Scientist: The target is bacterial molybdopterin-guanine dinucleotide biosynthesis protein A: MHRDVVQVTTVDGFKLHLRFQDGAEGEVDCSSLLSFKGVFAPLKDPAEFAKVRVNPELGTICWPNGADICPDVLYSRVTGAPLPGTH

The starting antibody Fv, numbered sequentially along each chain, is: VH: EVQLVQSGAEVKKPGASVKVSCKASGYTFSTGVTHWVRQAPGQGLEWIGGIIISYDRTKYRQKFQGRVTMTADTSTSTVYMELSSLRSEDTAVYYCARLYDFFSGGQFIFIIDVWGQGTLVTVSS VL: DVQVTQSPSSLSASVGDRVTITCRSSQSIDDSDVYSSLSWYLHKPGKAPQLLIYEISSRASGVPDRFSGSGSGTDFTLTISSLQPEDFATYYCMQQLLRTRTFGQGTKVEIK

Folding the sequences together gives this model.
Amino acid sequence: MHRDVVQVTTVDGFKLHLRFQDGAEGEVDCSSLLSFKGVFAPLKDPAEFAKVRVNPELGTICWPNGADICPDVLYSRVTGAPLPGTH
Amino acid sequence: EVQLVQSGAEVKKPGASVKVSCKASGYTFSTGVTHWVRQAPGQGLEWIGGIIISYDRTKYRQKFQGRVTMTADTSTSTVYMELSSLRSEDTAVYYCARLYDFFSGGQFIFIIDVWGQGTLVTVSS
Amino acid sequence: DVQVTQSPSSLSASVGDRVTITCRSSQSIDDSDVYSSLSWYLHKPGKAPQLLIYEISSRASGVPDRFSGSGSGTDFTLTISSLQPEDFATYYCMQQLLRTRTFGQGTKVEIK
């Protein structure tokens, strides 16, 4: 069963603090997650990066331009849990 | 024009399974979310679940957990809902509906605005 | 699970009447740490449901201004200011809590 992101705040640089529906929380460094290509390219600008919001329909974080990150990847980075083998 | 076209009516016996298709057009399917809702005769609308197509993640109403499976085929822009171990109480019109999301006033807004025409599933012995 | 209850279950009204339908949820939209929203649908036999109101009070595209929504917390209202012949239908409120959705049981509006 996958867990949704329910809260996001920006930290320093390209780091985000995330809270999940199951109570897990922690930081993710998006500079180590992302190559900043394609739909992520505008997010190299810290002002655009800071516009991140929770998208409750996707259960993950999204930017206004439609960029989003797989919630299973985020959960694994925060908790150390292995990625699900469902995809 | 955004459209959802569902497969035709089905008649099933108790214990069987049914798989209803929902073909989408007029919007970006691969990043979409599709919901399923049913209405049994003389009853109200009942949400069944939804699928996030890009992540192949599903959420089902608890009462359907274990009997329902939602899948998507991006090559045909089609969502499927399969309901197994059918009972007479599962007789209903089944609707697919798409989520439309937009960013306004600093937040994401979500609506279910376009529905398929409905698929009657009849479960009788 | 969220419980959503509509009142009344049915009503009879005439063209031109002001109609008020209420919706009560067991889960407050204001007191939740997680995203929640409330919407209203119209449903006629043989047709798909039609979105009327989203985010408590916003009218969907093409919906006449005689439809209005209001409310907060656990209590919400759909108002039809002057009922028209095409408005005889069953109305549902629906609460979204994250990805889950719960419909009210419906309110049938019938011609008097």
């Amino acid at each position: 069963m996958h867990r949704d992101v329910v809260q996001v705040t920006t930290v320093d640089g390209f780091k985000l603090h995330l809270r999940f529906q199951d109570g897990a929380e922690g930081e993710v460094d998006c500079s180590s997650l992302l190559s900043f290509k394609g739909v992520f390219a505008p997010l190299k600008d810290p002002a655009e990066f800071a516009k991140v919001r929770v998208n409750p329909e996707l259960g993950t974080i999204c930017w206004p331009n439609g960029a989003d990150i797989c919630p299973d990847v985020l959960y694994s980075r925060v908790t150390g849990a292995p990625l699900p083998g469902t995809h | 024009e955004v459209q959802l076209v569902q497969s035709g009516a089905e008649v099933k016996k108790p214990g069987a399974s049914v798989k209803v298709s929902c073909k989408a057009s007029g919007y970006t399917f691969s990043t979409g979310v599709t919901h399923w809702v049913r209405q049994a005769p003389g009853q109200g609308l009942e949400w069944i679940g939804g699928i996030i197509i890009s992540y192949d993640r599903t959420k089902y109403r608890q009462k359907f957990q274990g009997r329902v499976t939602m899948t998507a085929d991006t090559s045909t822009s089609t969502v499927y809902m399969e309901l197994s171990s059918l009972r007479s109480e599962d007789t209903a019109v089944y609707y697919c509906a798409r989520l439309y999301d937009f960013f306004s006033g600093g937040q994401f807004i979500f609506i279910i605005d376009v529905w398929g025409q409905g698929t009657l599933v009849t479960v009788s012995s | 699970d969220v419980q959503v209850t509509q009142s009344p279950s049915s009503l009879s009204a005439s063209v031109g009447d002001r109609v008020t339908i209420t919706c009560r949820s067991s889960q407050s939209i204001d007191d939740s740490d997680v995203y929640s929203s409330l919407s209203w649908y119209l449903h006629k036999p043989g047709k798909a449901p039609q979105l009327l109101i989203y985010e408590i009070s916003s009218r969907a595209s093409g919906v006449p201004d005689r439809f209005s929504g209001s409310g907060s917390g656990t209590d919400f209202t759909l108002t039809i200011s002057s009922l028209q012949p095409e408005d005889f239908a069953t109305y549902y409120c629906m609460q979204q809590l994250l990805r889950t959705r719960t419909f009210g049981q419906g309110t049938k509006v019938e011609i008097k």

Colleague: Every structure here is predicted, and the binding outcomes are computed from those structures, not measured.

Scientist: The first step is VH F110N, in CDR-H3. What happens?

Colleague: The modelled interaction gets much stronger. Phenylalanine rests against the target's Asn55, Pro56 and Glu57. Asparagine still touches Glu57, but also hydrogen-bonds to its backbone and to Asn55. VH Asp101 gains a bond to Asn55 too, while VL Gln96 loses one to Glu57. A small polar side chain seems to suit this largely polar patch. This variant becomes the template, the design that later mutations build on.

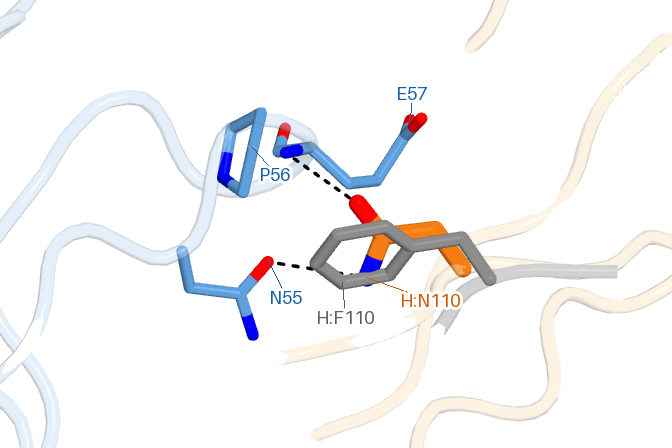
VH F110N beside target Asn55, Pro56 and Glu57, with the old side chain gray, the new one orange and target residues blue. Dashes in these pictures mark polar contacts in a single prediction; the text follows the consensus of the predictions, so the two can differ.

Scientist: What about VH D101M, in the same loop?

Colleague: It is predicted to be harmless, with no gain, so the template stays. Methionine trades the hydrogen bond to target Asn55 for nonpolar contact with Leu58. VH Asn110 also loses its bond to the target backbone, which suggests that bond is dispensable.

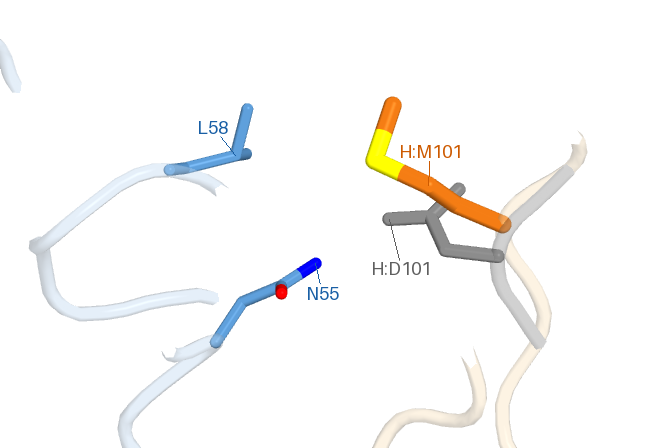
VH D101M with target Asn55 and Leu58.

Scientist: And VH D56Y, D101H and N110Y together?

Colleague: The modelled interaction gets far weaker, and the set is dropped. VH Tyr56, in CDR-H2, has no stable contact, and VH His101 only grazes target Asn55. VH Tyr110 still bonds to Asn55, but not to the Glu57 backbone. Elsewhere, VH Tyr55 and Gly106 each lose a hydrogen bond. Putting a large ring back at 110 may disturb the fit, though this step cannot separate the mutations.

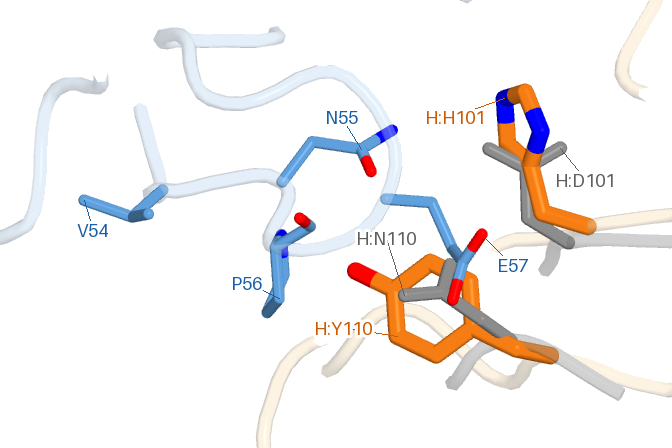
VH N110Y and D101H near target Asn55, Pro56 and Glu57.

Scientist: How does VH F108W, in CDR-H3, fare?

Colleague: Predicted binding is about the same. Phenylalanine already lies against target Arg53, Asn55, Cys62 and Trp63. Tryptophan extends to Pro64 and Gly66 and hydrogen-bonds to the Cys62 backbone. The contacts don't explain why that brings no benefit. The template keeps phenylalanine.

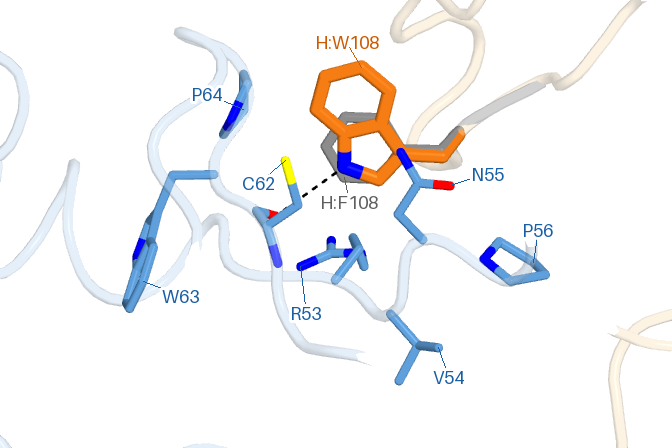
VH F108W among target Arg53, Asn55, Cys62, Trp63 and Pro64.

Scientist: What does VL R101Y do in CDR-L3?

Colleague: It leaves the modelled interaction about level, so it isn't kept. Arginine's salt bridge to target Glu57 gives way to a hydrogen bond and packing with the same residue, which may compensate for the lost charge.

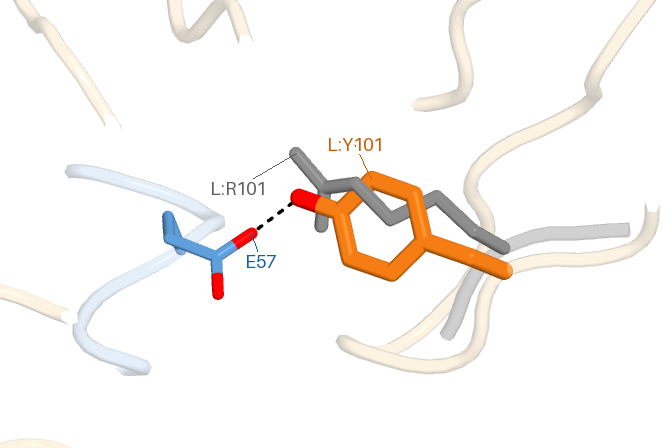
VL R101Y next to target Glu57.

Scientist: And the same swap in CDR-H2, VH R57Y?

Colleague: That one is predicted to be harmful. Arginine forms salt bridges with target Asp4 and Asp72 while touching Pro71. Tyrosine keeps the Pro71 contact and hydrogen-bonds to Asp72, but both salt bridges go, as does VH Tyr55's bond to the target backbone. This acidic spot appears to prefer a positive charge, and arginine stays.

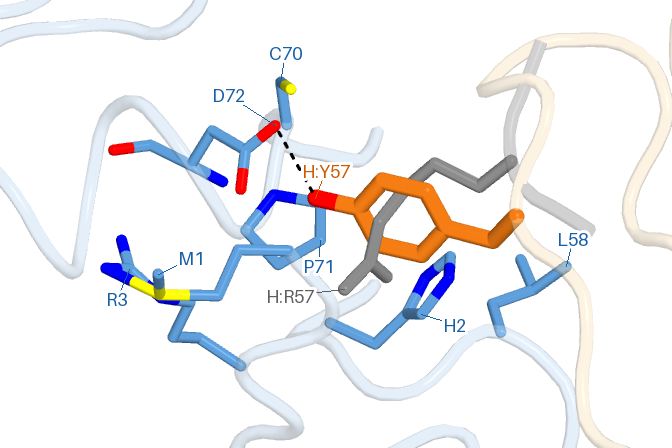
VH R57Y with target His2, Arg3, Pro71 and Asp72.

Scientist: Next is VL D33E, in CDR-L1.

Colleague: The prediction hardly moves. Aspartate only brushes target Val6 and Arg19, and the longer glutamate only brushes Arg19, so little is gained or lost. The template is unchanged.

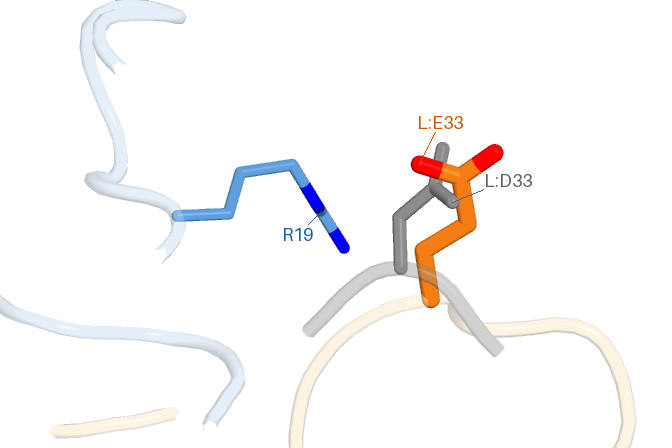
VL D33E near target Arg19.

Scientist: Suppose VH F108W and N110P come with VL I29V?

Colleague: The modelled interaction gets weaker, so none is carried forward. VL position 29 makes no lasting contact before or after. VH Trp108 reaches target Pro64 and Gly66 but leaves Arg53 and Trp63. VH Pro110 touches target Pro56 and Glu57 without asparagine's hydrogen bonds. Since F108W alone is tolerated, the likeliest cause is proline, which cannot donate such bonds and constrains the loop.

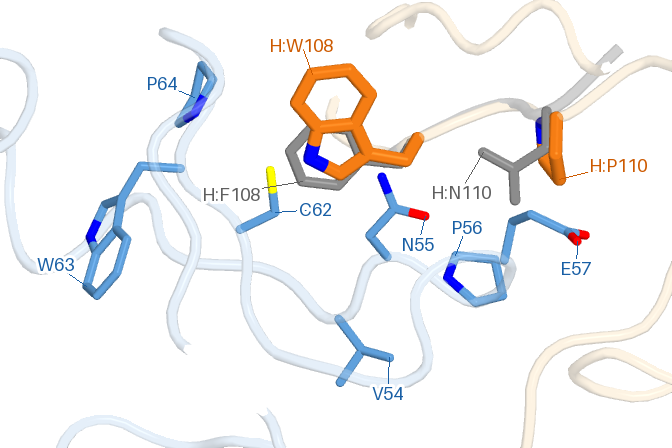
VH F108W and N110P by target Asn55, Pro56, Glu57, Cys62 and Pro64.

Scientist: What about VH D56Y on its own?

Colleague: It comes out neutral in the prediction and is left aside. Aspartate scarcely reaches target His87, and tyrosine finds no steady partner. That points to the mutations at VH 101 and 110, or to the combination, for the large loss earlier.

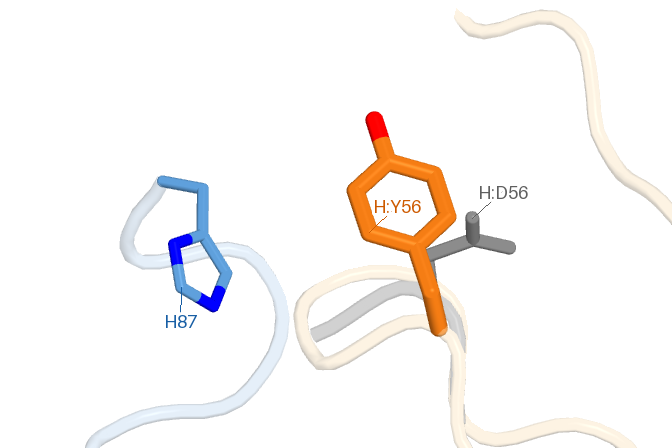
VH D56Y and target His87.

Scientist: And VL D33Q?

Colleague: Modelled binding holds steady, and aspartate stays. Glutamine turns a glancing contact with target Arg19 into hydrogen bonds from both its side chain and its backbone. Perhaps these do little more than replace bonds to water.

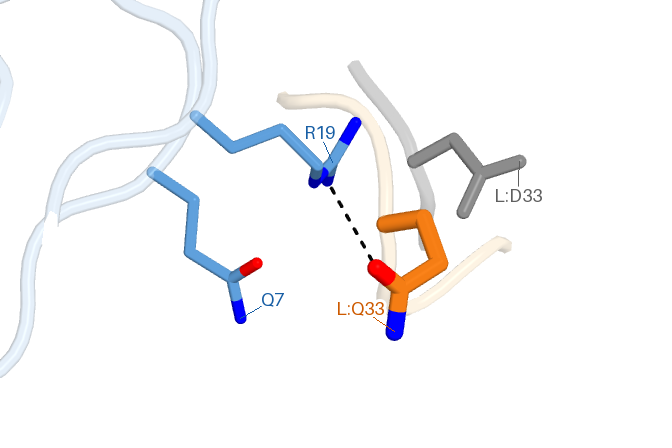
VL D33Q with target Gln7 and Arg19.

Scientist: What comes of VH S54K, in CDR-H2?

Colleague: The modelled interaction gets stronger. Serine has no consistent contact, whereas lysine forms a salt bridge with target Asp68. Its length and positive charge probably let it use an acidic group beyond serine's reach. S54K joins F110N in the template.

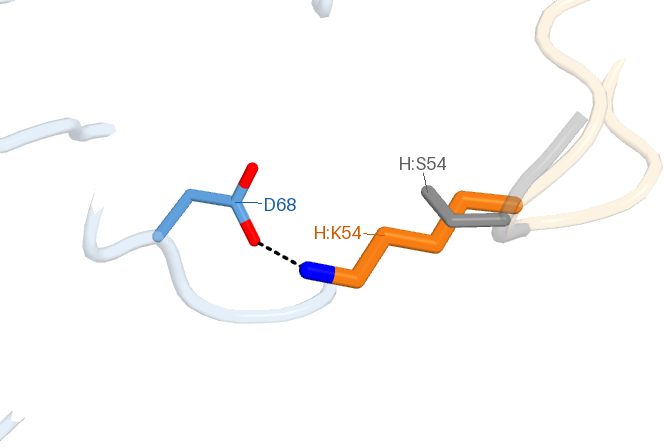
VH S54K beside target Asp68.

Scientist: How about VL D33E, R99S and R101S in one step?

Colleague: Together they are predicted to be harmful, and the template stands. The CDR-L3 serines give up the salt bridges from VL Arg99 to target Asp4 and from VL Arg101 to target Glu57. New bridges link VL Glu33 to target Arg19 and VH Lys59 to Asp4, but apparently don't make up the difference. Losing the arginines is the probable cause, although neither serine is tested alone.

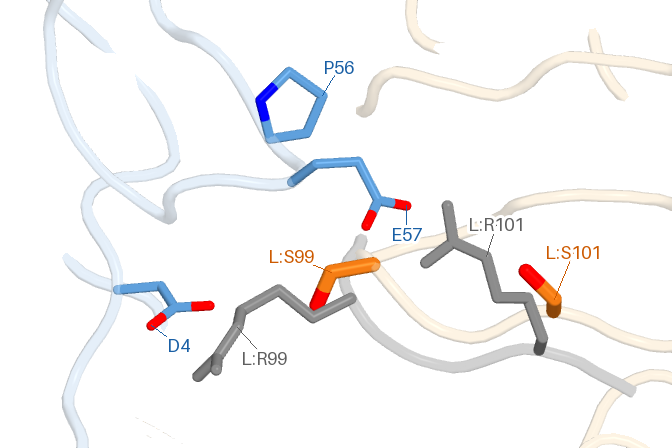
VL R99S and R101S with target Asp4, Pro56 and Glu57.

Scientist: What happens with VH Y55V, in CDR-H2?

Colleague: Predicted binding weakens. Tyrosine lies across target Asp68, Cys70 and Pro71, hydrogen-bonding to Asp68 and the Cys70 backbone. Valine loses all of this and merely skims target His87. The site seems to use both the broad ring and its hydroxyl, so tyrosine is retained.

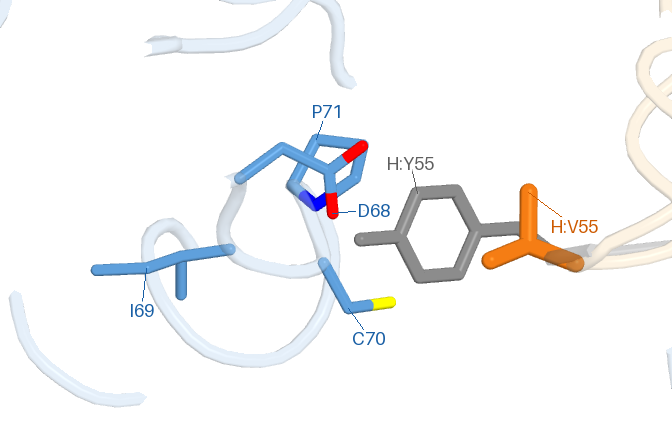
VH Y55V against target Asp68, Ile69, Cys70 and Pro71.

Scientist: And VH H35K, in CDR-H1?

Colleague: There is no real change in the modelled interaction, so histidine remains. Its hydrogen bond to target Glu57 becomes a salt bridge with lysine. Glu57 already pairs with VL Arg101, so another positive charge may have little to add.

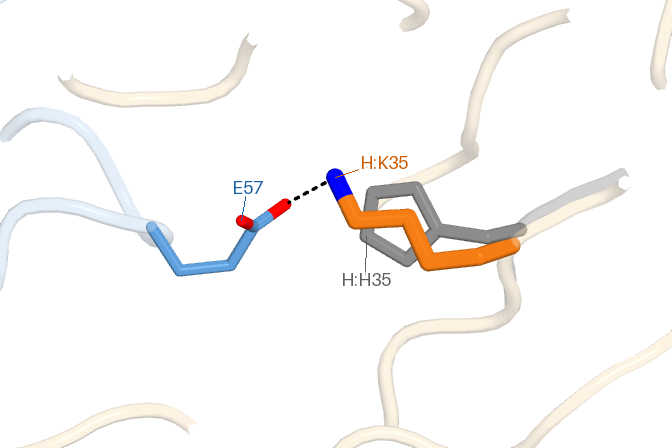
VH H35K next to target Glu57.

Scientist: What do VH L99V and F108W do alongside VL Q96R?

Colleague: The combination is predicted to be helpful, and all three enter the template. VH Val99, in CDR-H3, touches target Glu57 as leucine does. VH Trp108 gives up target Arg53 but adds Pro64, Gly66 and a bond to the Cys62 backbone. VL Arg96, in CDR-L3, settles against target Pro56, which glutamine hardly reaches. VL Tyr35 also gains contacts with target Val6 and Val54, while VL Val34 leaves Val6 and VH Asn110 loses its bond to the target backbone. The loops may fit better as a group, but no single mutation can take the credit.

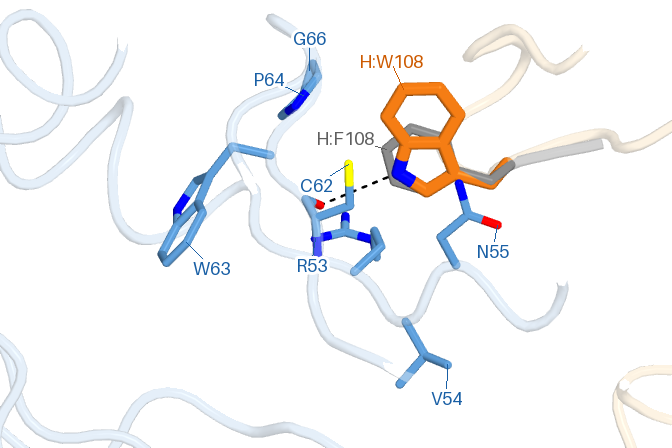
VH F108W amid target Arg53, Asn55, Cys62, Pro64 and Gly66.

Scientist: And VH G106D, in CDR-H3?

Colleague: It is predicted to be harmless but no better, and isn't adopted. Aspartate preserves glycine's backbone hydrogen bond to target Arg53 and adds a salt bridge to it. The cost of stripping water from the charges may cancel the gain.

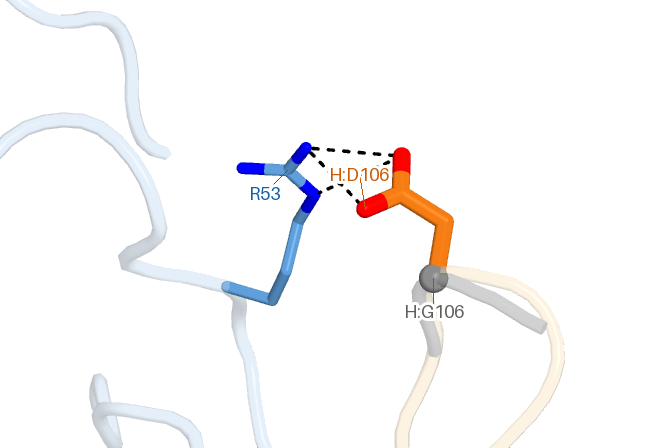
VH G106D beside target Arg53.

Scientist: Which design ranks highest overall?

Colleague: The one carrying VH S54K, L99V, F108W and F110N with VL Q96R. Its interface is confidently predicted, and its modelled interaction is far stronger than the starting design's. Its sequence is: VH: EVQLVQSGAEVKKPGASVKVSCKASGYTFSTGVTHWVRQAPGQGLEWIGGIIIKYDRTKYRQKFQGRVTMTADTSTSTVYMELSSLRSEDTAVYYCARVYDFFSGGQWINIIDVWGQGTLVTVSS VL: DVQVTQSPSSLSASVGDRVTITCRSSQSIDDSDVYSSLSWYLHKPGKAPQLLIYEISSRASGVPDRFSGSGSGTDFTLTISSLQPEDFATYYCMQRLLRTRTFGQGTKVEIK

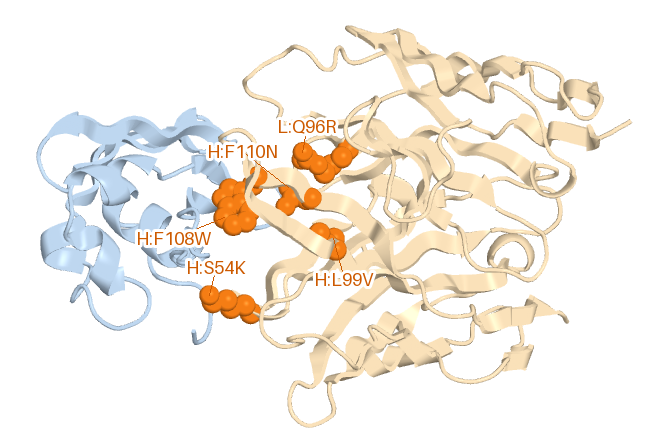
The whole final complex, with the target pale blue, the binder pale orange and side chains that differ from the start as orange spheres.

Scientist: So what does this target want from a binder?

Colleague: The predictions favor a small hydrogen-bonding side chain, asparagine, at VH 110, facing target Asn55 and Glu57. They favor positive charges toward the target's aspartates, with VH Lys54 at Asp68 and VH Arg57 at Asp4, and a tyrosine at VH 55 to cover target Asp68, Cys70 and Pro71. VL Arg99 and Arg101 appear to support the interface at target Asp4 and Glu57, though tyrosine also serves at VL 101. Either phenylalanine or tryptophan suits VH 108, with tryptophan coming out ahead only alongside VH Val99 and VL Arg96.

They argue against shrinking VH Tyr55, taking the charge from VH Arg57, or cutting both VL Arg99 and Arg101 to serine. Phenylalanine at VH 110 is disfavored, as tyrosine and proline probably are. Extra polar contacts at VH 35, VH 106 or VL 33 bring no predicted gain on their own, so a new bond in a model is not enough reason to keep a mutation.